Biochemist: The target is a fructose-specific phosphotransferase enzyme IIA component from an unclassified Erysipelotrichaceae bacterium, possibly just one domain: MYEIVIASHGPMAEGMKKSVGMFSDKTDHIHTICLDEQGIDAFEKSVAALIQVIRNEHTLVLCDIGFATPFNVFARHMEDFNKDIEIIAGVNLPALLEAVILQEQATVAQVADNLKHTIQAVSLREQLAANGRSDDE

The starting binder is a nanobody, numbered sequentially along its chain: EVQLVESGGGLVQAGESLRLSCAASGSIFNVLMEGWYRQPPGKQREGVAAITFNGGITYAESVKGRFAISKANAKNTVYLQMNSLRPEDTAVYYCKVLIQKKEYWGQGTQVTVSS

In silico complex, binder last:
């Protein structure tokens, strides 16, 4: 069991939590933090406050953009967590949904490893070509 | 509506292998996760292996390296290959399919591993 944090520029994190609610009722362990016009100092205060609530839990942090402010703030605070923390960028709805699906049966490390391979776009053109070719060989 | 039928269970000796199958029928659309769970005698049901819609695979620590989950989408079937079986693997094995907010479970198949 791990806590999920979605961290984004603007309201993306809130929208993603709402959207995953179409697939799962188990959203009580999903936290959102959005960087908005209140600026970086307000964002960092929000991160510090959240850490005080969840620092004794395993945590998966899903960020929108790697090495941007939300990602970097959590990276700088990694040592404030008392249990395992994984920080992954490039989040999309499929990645969040996988994290939610596996939340009660997988470790945060297992899910983070899976996400490195599953945060990818799907191309219909490539899907159609692969299906046709697999029967020919 | 989705129905799941497990097969492939039985009595085997320690060190042997079994392959479980779970055939799904009905309205199989937008499958989010397919998994295997087990309930050992007198214990709670526990997760064994899962495949997500993204192709992510997870295993319980106790079975990692010995069990392999796979699926054949054309047959709507998920498999659990169980190698190097041990007496502690004795349990009723269930398959689960998650479609949106609904969980579907098979009725279970008994696996008994004798020493």
């Amino acid at each position: 069991m791990y806590e999920i944090v979605i961290a984004s520029h603007g309201p993306m994190a809130e929208g993603m939590k709402k959207s995953v609610g179409m697939f799962s009722d188990k959203t009580d362990h999903i936290h959102t933090i959005c960087l908005d016009e209140q600026g970086i100092d307000a964002f960092e205060k929000s991160v510090a406050a959240l850490i005080q609530v969840i620092r004794n839990e395993h945590t998966l942090v899903l960020c929108d953009i790697g090495f941007a402010t939300p990602f970097n703030v959590f990276a700088r605070h990694m040592e404030d967590f008392n249990k395992d923390i994984e920080i992954i960028a490039g989040v999309n709805l499929p990645a969040l949904l996988e994290a939610v699906i596996l939340q009660e049966q997988a470790t945060v490390a297992q899910v983070a490893d899976n996400l490195k391979h599953t945060i990818q776009a799907v191309s219909l053109r490539e899907q159609l070509a692969a299906n046709g070719r697999s029967d020919d060989e | 509506e989705v129905q799941l039928v497990e097969s492939g269970g039985g009595l085997v000796q320690a060190g042997e292998s079994l392959r479980l199958s779970c055939a799904a029928s009905g309205s199989i659309f937008n499958v989010l996760m397919e998994g295997w769970y087990r309930q050992p005698p007198g214990k709670q049901r526990e997760g064994v292996a899962a495949i997500t819609f993204n192709g992510g695979i997870t295993y319980a620590e106790s079975v990692k390296g010995r069990f392999a989950i796979s699926k054949a989408n054309a047959k709507n079937t998920v498999y659990l290959q169980m190698n190097s079986l041990r007496p502690e693997d004795t349990a009723v094995y269930y398959c689960k399919v998650l479609i949106q907010k609904k969980e579907y479970w098979g009725q279970g198949t008994q696996v008994t591993v004798s020493s």

How does it sit?

Structural biologist: Its L32, M33, F53 and L98 gather around the target's helical I101. CDR2 hydrogen-bonds to target E98, while CDR3 reaches target G21 through D25. All structures and outcomes here come from computation, not measurement.

Biochemist: What does N54T do in CDR2?

Structural biologist: It is computed to be neutral. Threonine keeps the hydrogen bond to target E98 and adds packing there, perhaps offsetting the lost bond to the target's P94 backbone. The start remains the incumbent, our best design so far.

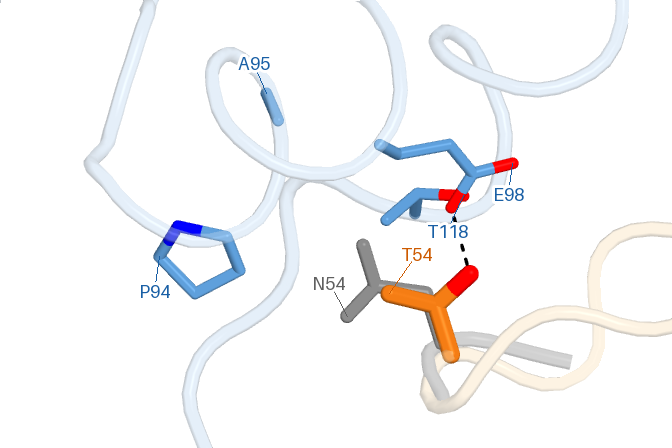
N54T near target P94, E98 and T118, with the old side chain gray, the new one orange and target residues blue. Each close-up shows one of several predicted models, with close polar atoms joined by dashes; the text counts only contacts that most of the models share.

Biochemist: And F53N/G56M/K101R, across CDR2 and CDR3?

Structural biologist: That mutant is computed to be strongly unfavorable. Originally, F53 lies against target P94, L97 and I101, G56 hardly reaches the target, and K101 forms a salt bridge with target D25. No reliable binding arrangement emerges afterward, so I can't single out a change.

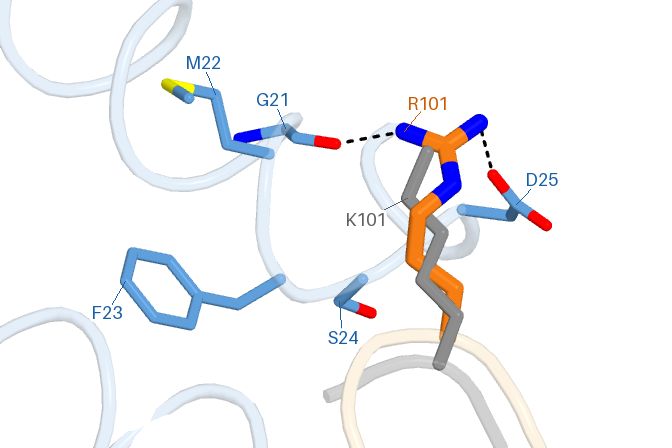
K101R beside target G21 through D25.

Biochemist: How about T52Y in CDR2?

Structural biologist: Also strongly unfavorable by computation. Threonine hydrogen-bonds to target E98 and rests against L102. With tyrosine, the binder finds no dependable placement, suggesting the ring is too large.

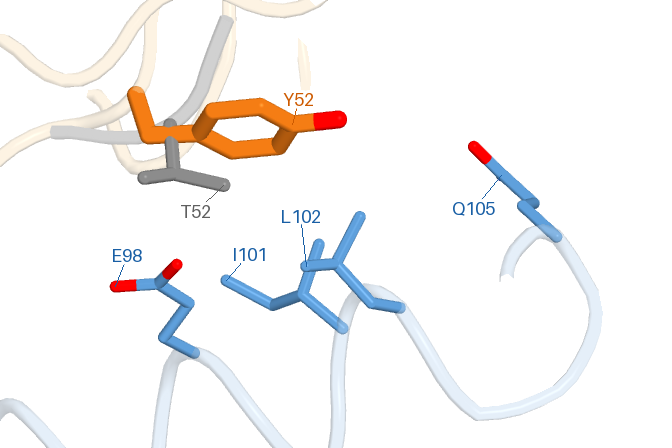
T52Y near target E98, I101 and L102.

Biochemist: What about L98F in CDR3?

Structural biologist: The computed effect is neutral. Phenylalanine still contacts target I101 and also reaches S24, while binder L32 loses I101. The ring seems tolerated, but leucine stays.

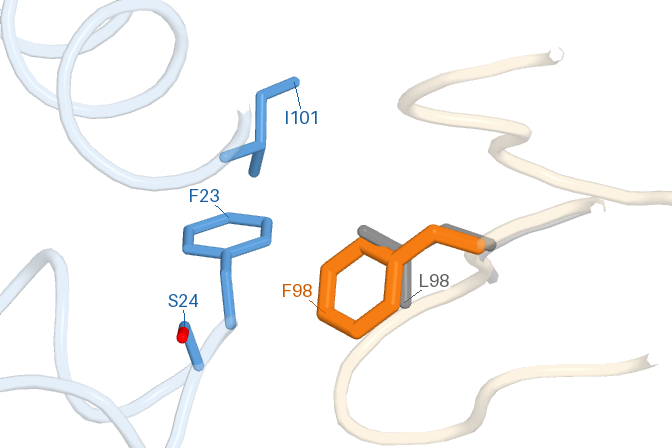
L98F near target F23, S24 and I101.

Biochemist: Suppose we combine Y59F in CDR2 with L98S/K101R.

Structural biologist: The combination is computed to be unfavorable. F59 keeps the backbone hydrogen bond to target Q110, and R101 keeps the bridge to target D25. Serine, however, loses leucine's contact with target I101, as does binder M33. Thinner hydrophobic cover is a plausible cause, though no change is isolated.

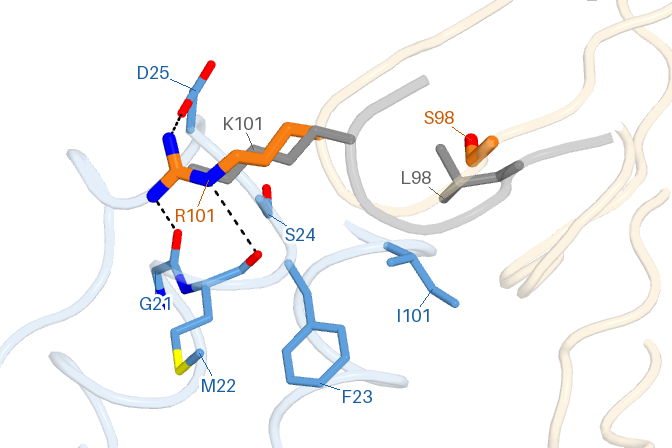
K101R and L98S near target G21 through D25 and I101.

Biochemist: And G56F/I57E/L98I?

Structural biologist: Together they are computed to be unfavorable. F56 reaches target L102 and N114, but E57 and I98 make no lasting contacts. Hydrogen bonds to target N114, Q110 and the P94 backbone disappear, which may mean CDR2 is displaced.

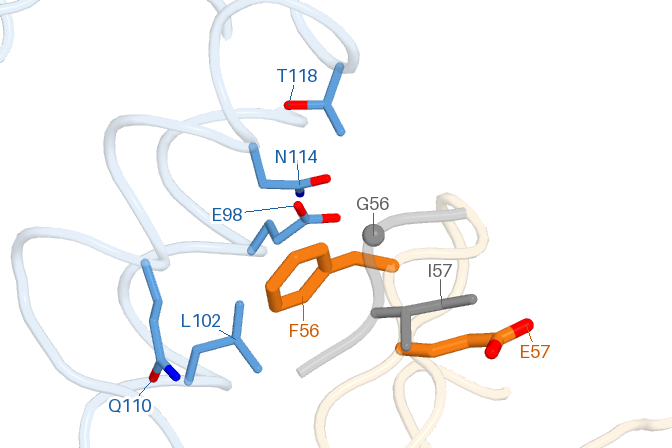
G56F and I57E near target L102, Q110 and N114.

Biochemist: What happens with Q100P in CDR3?

Structural biologist: It is computed to be favorable and becomes the incumbent. Glutamine's hydrogen bond to the target's M22 backbone gives way to proline resting against F23. Binder K101 loses some packing but gains a backbone-to-backbone hydrogen bond with target F23. Proline restricts the backbone, so it may hold the loop in a suitable shape.

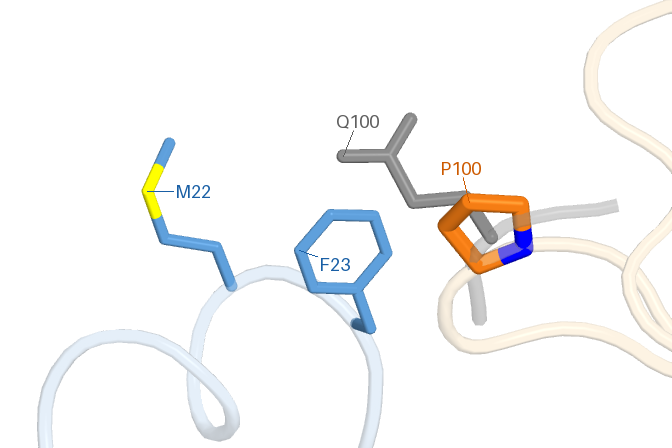
Q100P beside target M22 and F23.

Biochemist: On that background, what of L32I in CDR1 with F53W/I57P?

Structural biologist: This one is computed to be strongly unfavorable. I32 loses target F23, W53 keeps only target P94, and P57 gives up a marginal contact with target N114. Binder T52 loses its bond to target E98, and binder K96 comes near the like-charged target K26. The damage is too widespread to assign to one change.

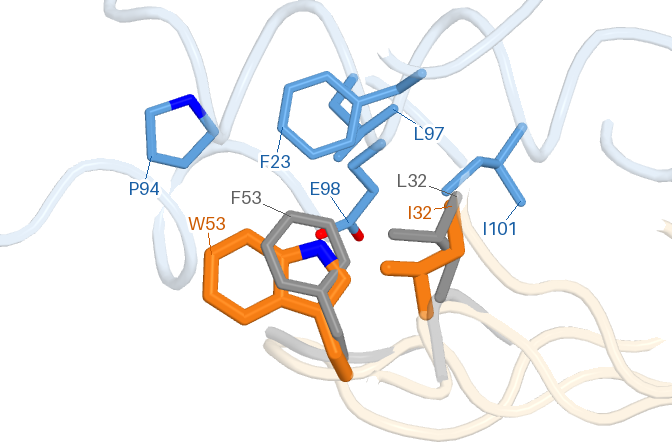
F53W and L32I near target F23, P94, L97 and I101.

Biochemist: And L32M/F53L/G56H?

Structural biologist: The computed result is unfavorable. M32 preserves leucine's contacts, and H56 adds hydrogen bonds to target E98 and T118. But L53 only grazes target L97 and I101, so the new polar contacts may not make up for the missing ring.

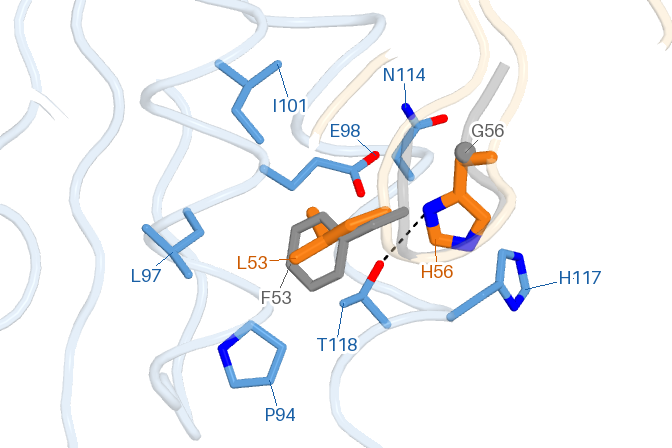
G56H and F53L near target L97, E98, I101 and T118.

Biochemist: What does G56L do alone?

Structural biologist: It is computed to be unfavorable. Leucine adds packing against target E98, L102 and N114, but binder N54 loses both target T118 and its bond to the P94 backbone. Bulk here probably nudges the neighboring residues out of place.

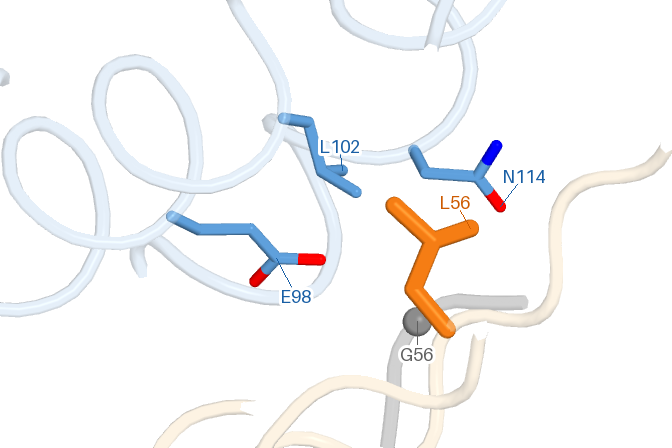
G56L near target E98, L102 and N114.

Biochemist: And G56S?

Structural biologist: That comes out neutral in the computation. Serine hydrogen-bonds to target E98 and touches N114 without costing N54 its contacts. It apparently fits, but the incumbent stands.

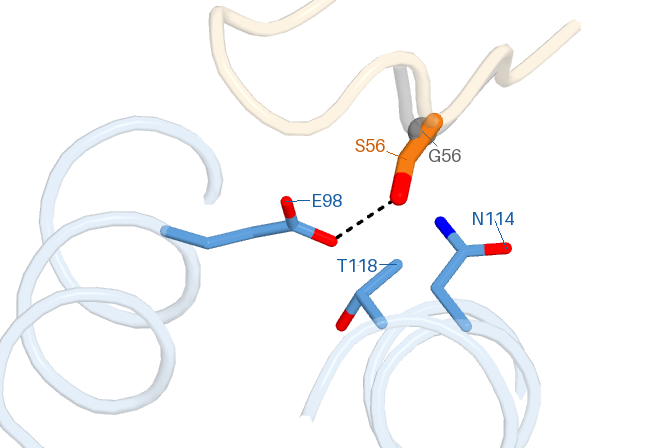
G56S near target E98, N114 and T118.

Biochemist: What about M33L in CDR1 with G56S/T58V?

Structural biologist: This mutant is computed to be favorable, and all three changes join Q100P in the incumbent. L33 sits against target I101, which methionine only brushes in the previous incumbent. V58 contacts target L102 in place of threonine's A106, and S56 again bonds to target E98. Since G56S alone is neutral, I suspect the improved hydrophobic fit, but can't divide the credit.

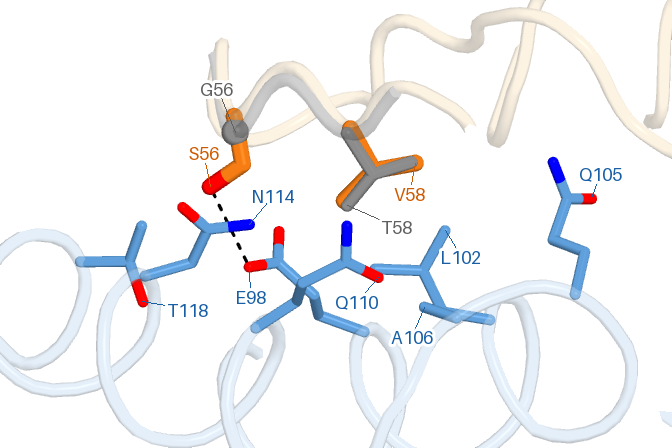
T58V and G56S near target E98, L102, A106 and N114.

Biochemist: How does F53V fare from there?

Structural biologist: It is computed to be unfavorable. Phenylalanine spans target P94, L97, E98 and I101, whereas valine scarcely reaches L97. It seems too short to cover that surface.

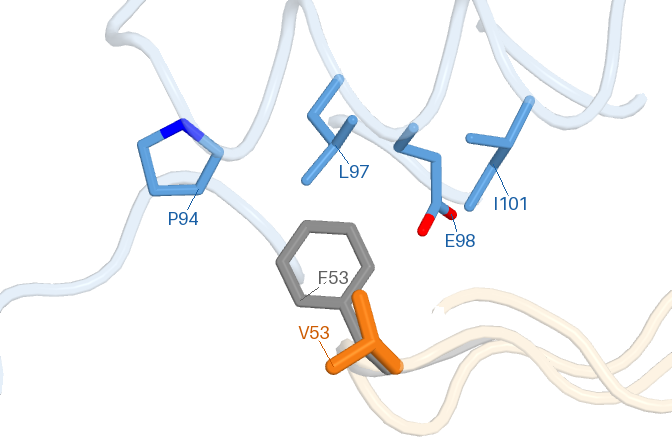
F53V near target P94, L97, E98 and I101.

Biochemist: And L98P?

Structural biologist: The computed effect is strongly unfavorable. Leucine contacts target I101, but the proline mutant has no trustworthy docked structure to inspect. Proline removes a backbone hydrogen-bond donor and might distort the base of CDR3.

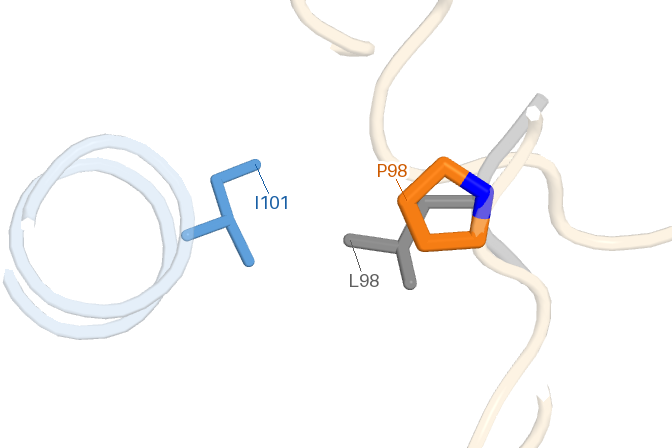
L98P near target I101.

Biochemist: What about P100L?

Structural biologist: That change is computed to be unfavorable. Leucine still touches target F23, but binder K101 loses its backbone bond to F23 and binder L32 loses target I101, although both gain other packing. This supports the idea that proline contributes shape as well as a nonpolar surface.

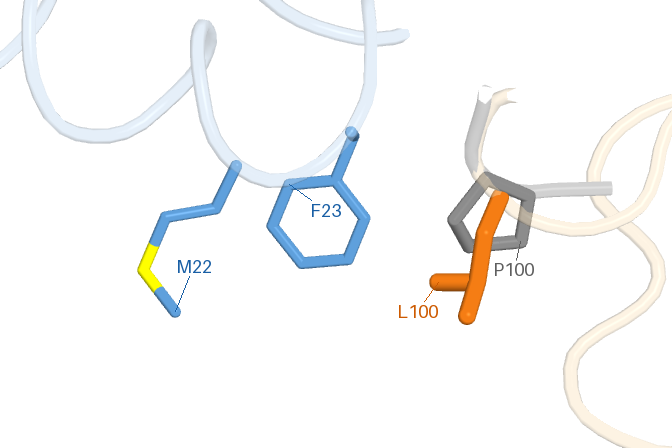
P100L beside target M22 and F23.

Biochemist: And L32Q?

Structural biologist: It is computed to be strongly unfavorable. Glutamine keeps target I101 but trades packing against F23 for a hydrogen bond to its backbone. A polar amide is probably poorly suited to lying between two hydrophobic side chains.

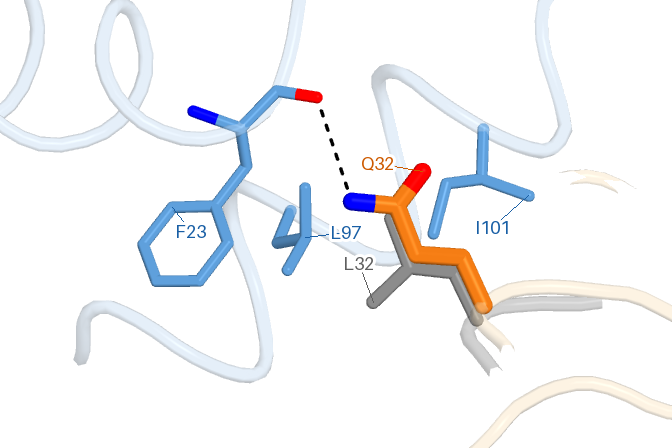
L32Q near target F23, L97 and I101.

Biochemist: What does L33H do?

Structural biologist: The computation finds it unfavorable. Histidine leaves target I101 and hydrogen-bonds to Q105, while the binder's framework Y37 loses its packing against Q105. Again, a hydrogen bond seems a poor exchange for nonpolar contact.

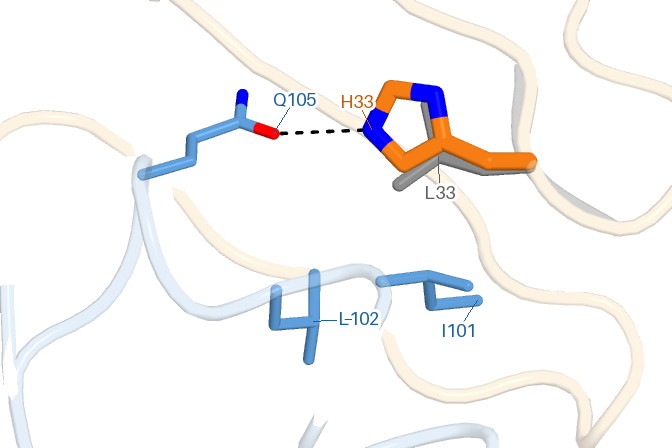
L33H near target I101, L102 and Q105.

Biochemist: Which design is best overall?

Structural biologist: The one carrying M33L/G56S/T58V/Q100P. It is computed to be far more favorable than the start, with moderate confidence in its predicted interface. Its sequence is: EVQLVESGGGLVQAGESLRLSCAASGSIFNVLLEGWYRQPPGKQREGVAAITFNGSIVYAESVKGRFAISKANAKNTVYLQMNSLRPEDTAVYYCKVLIPKKEYWGQGTQVTVSS

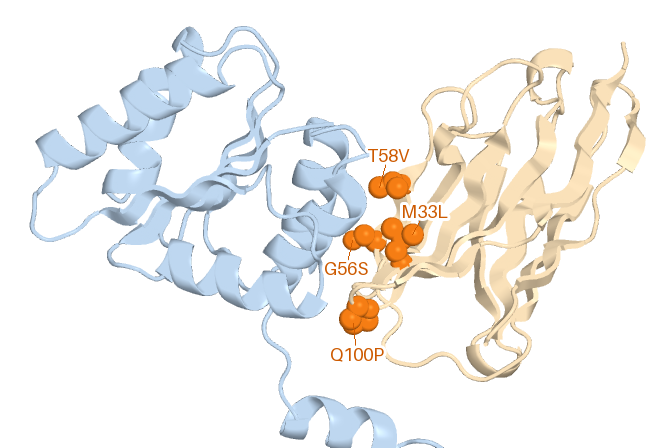
The final complex, with the target pale blue, the binder pale orange and side chains that differ from the start as orange spheres.

Biochemist: So what does this target want from a binder?

Structural biologist: The predictions favor hydrophobic cover over target F23, P94, L97, I101 and L102. On the binder, that means leucines at 32 and 33, phenylalanine at 53, and leucine or phenylalanine at 98. Valine at 58 is part of the best design, though never tested alone.

They also favor compact polar residues at binder 52 and 54 bonding to target E98, with glycine or serine at 56. Proline at 100 suits the stretch around target F23, where binder K101 bonds to the backbone and pairs with target D25. Binder Y37 and the Y59 backbone add hydrogen bonds to target Q105 and Q110.

The predictions argue against bulk at binder 52 or 56, a smaller side chain at 53, polar replacements at 32 or 33, and proline at 98.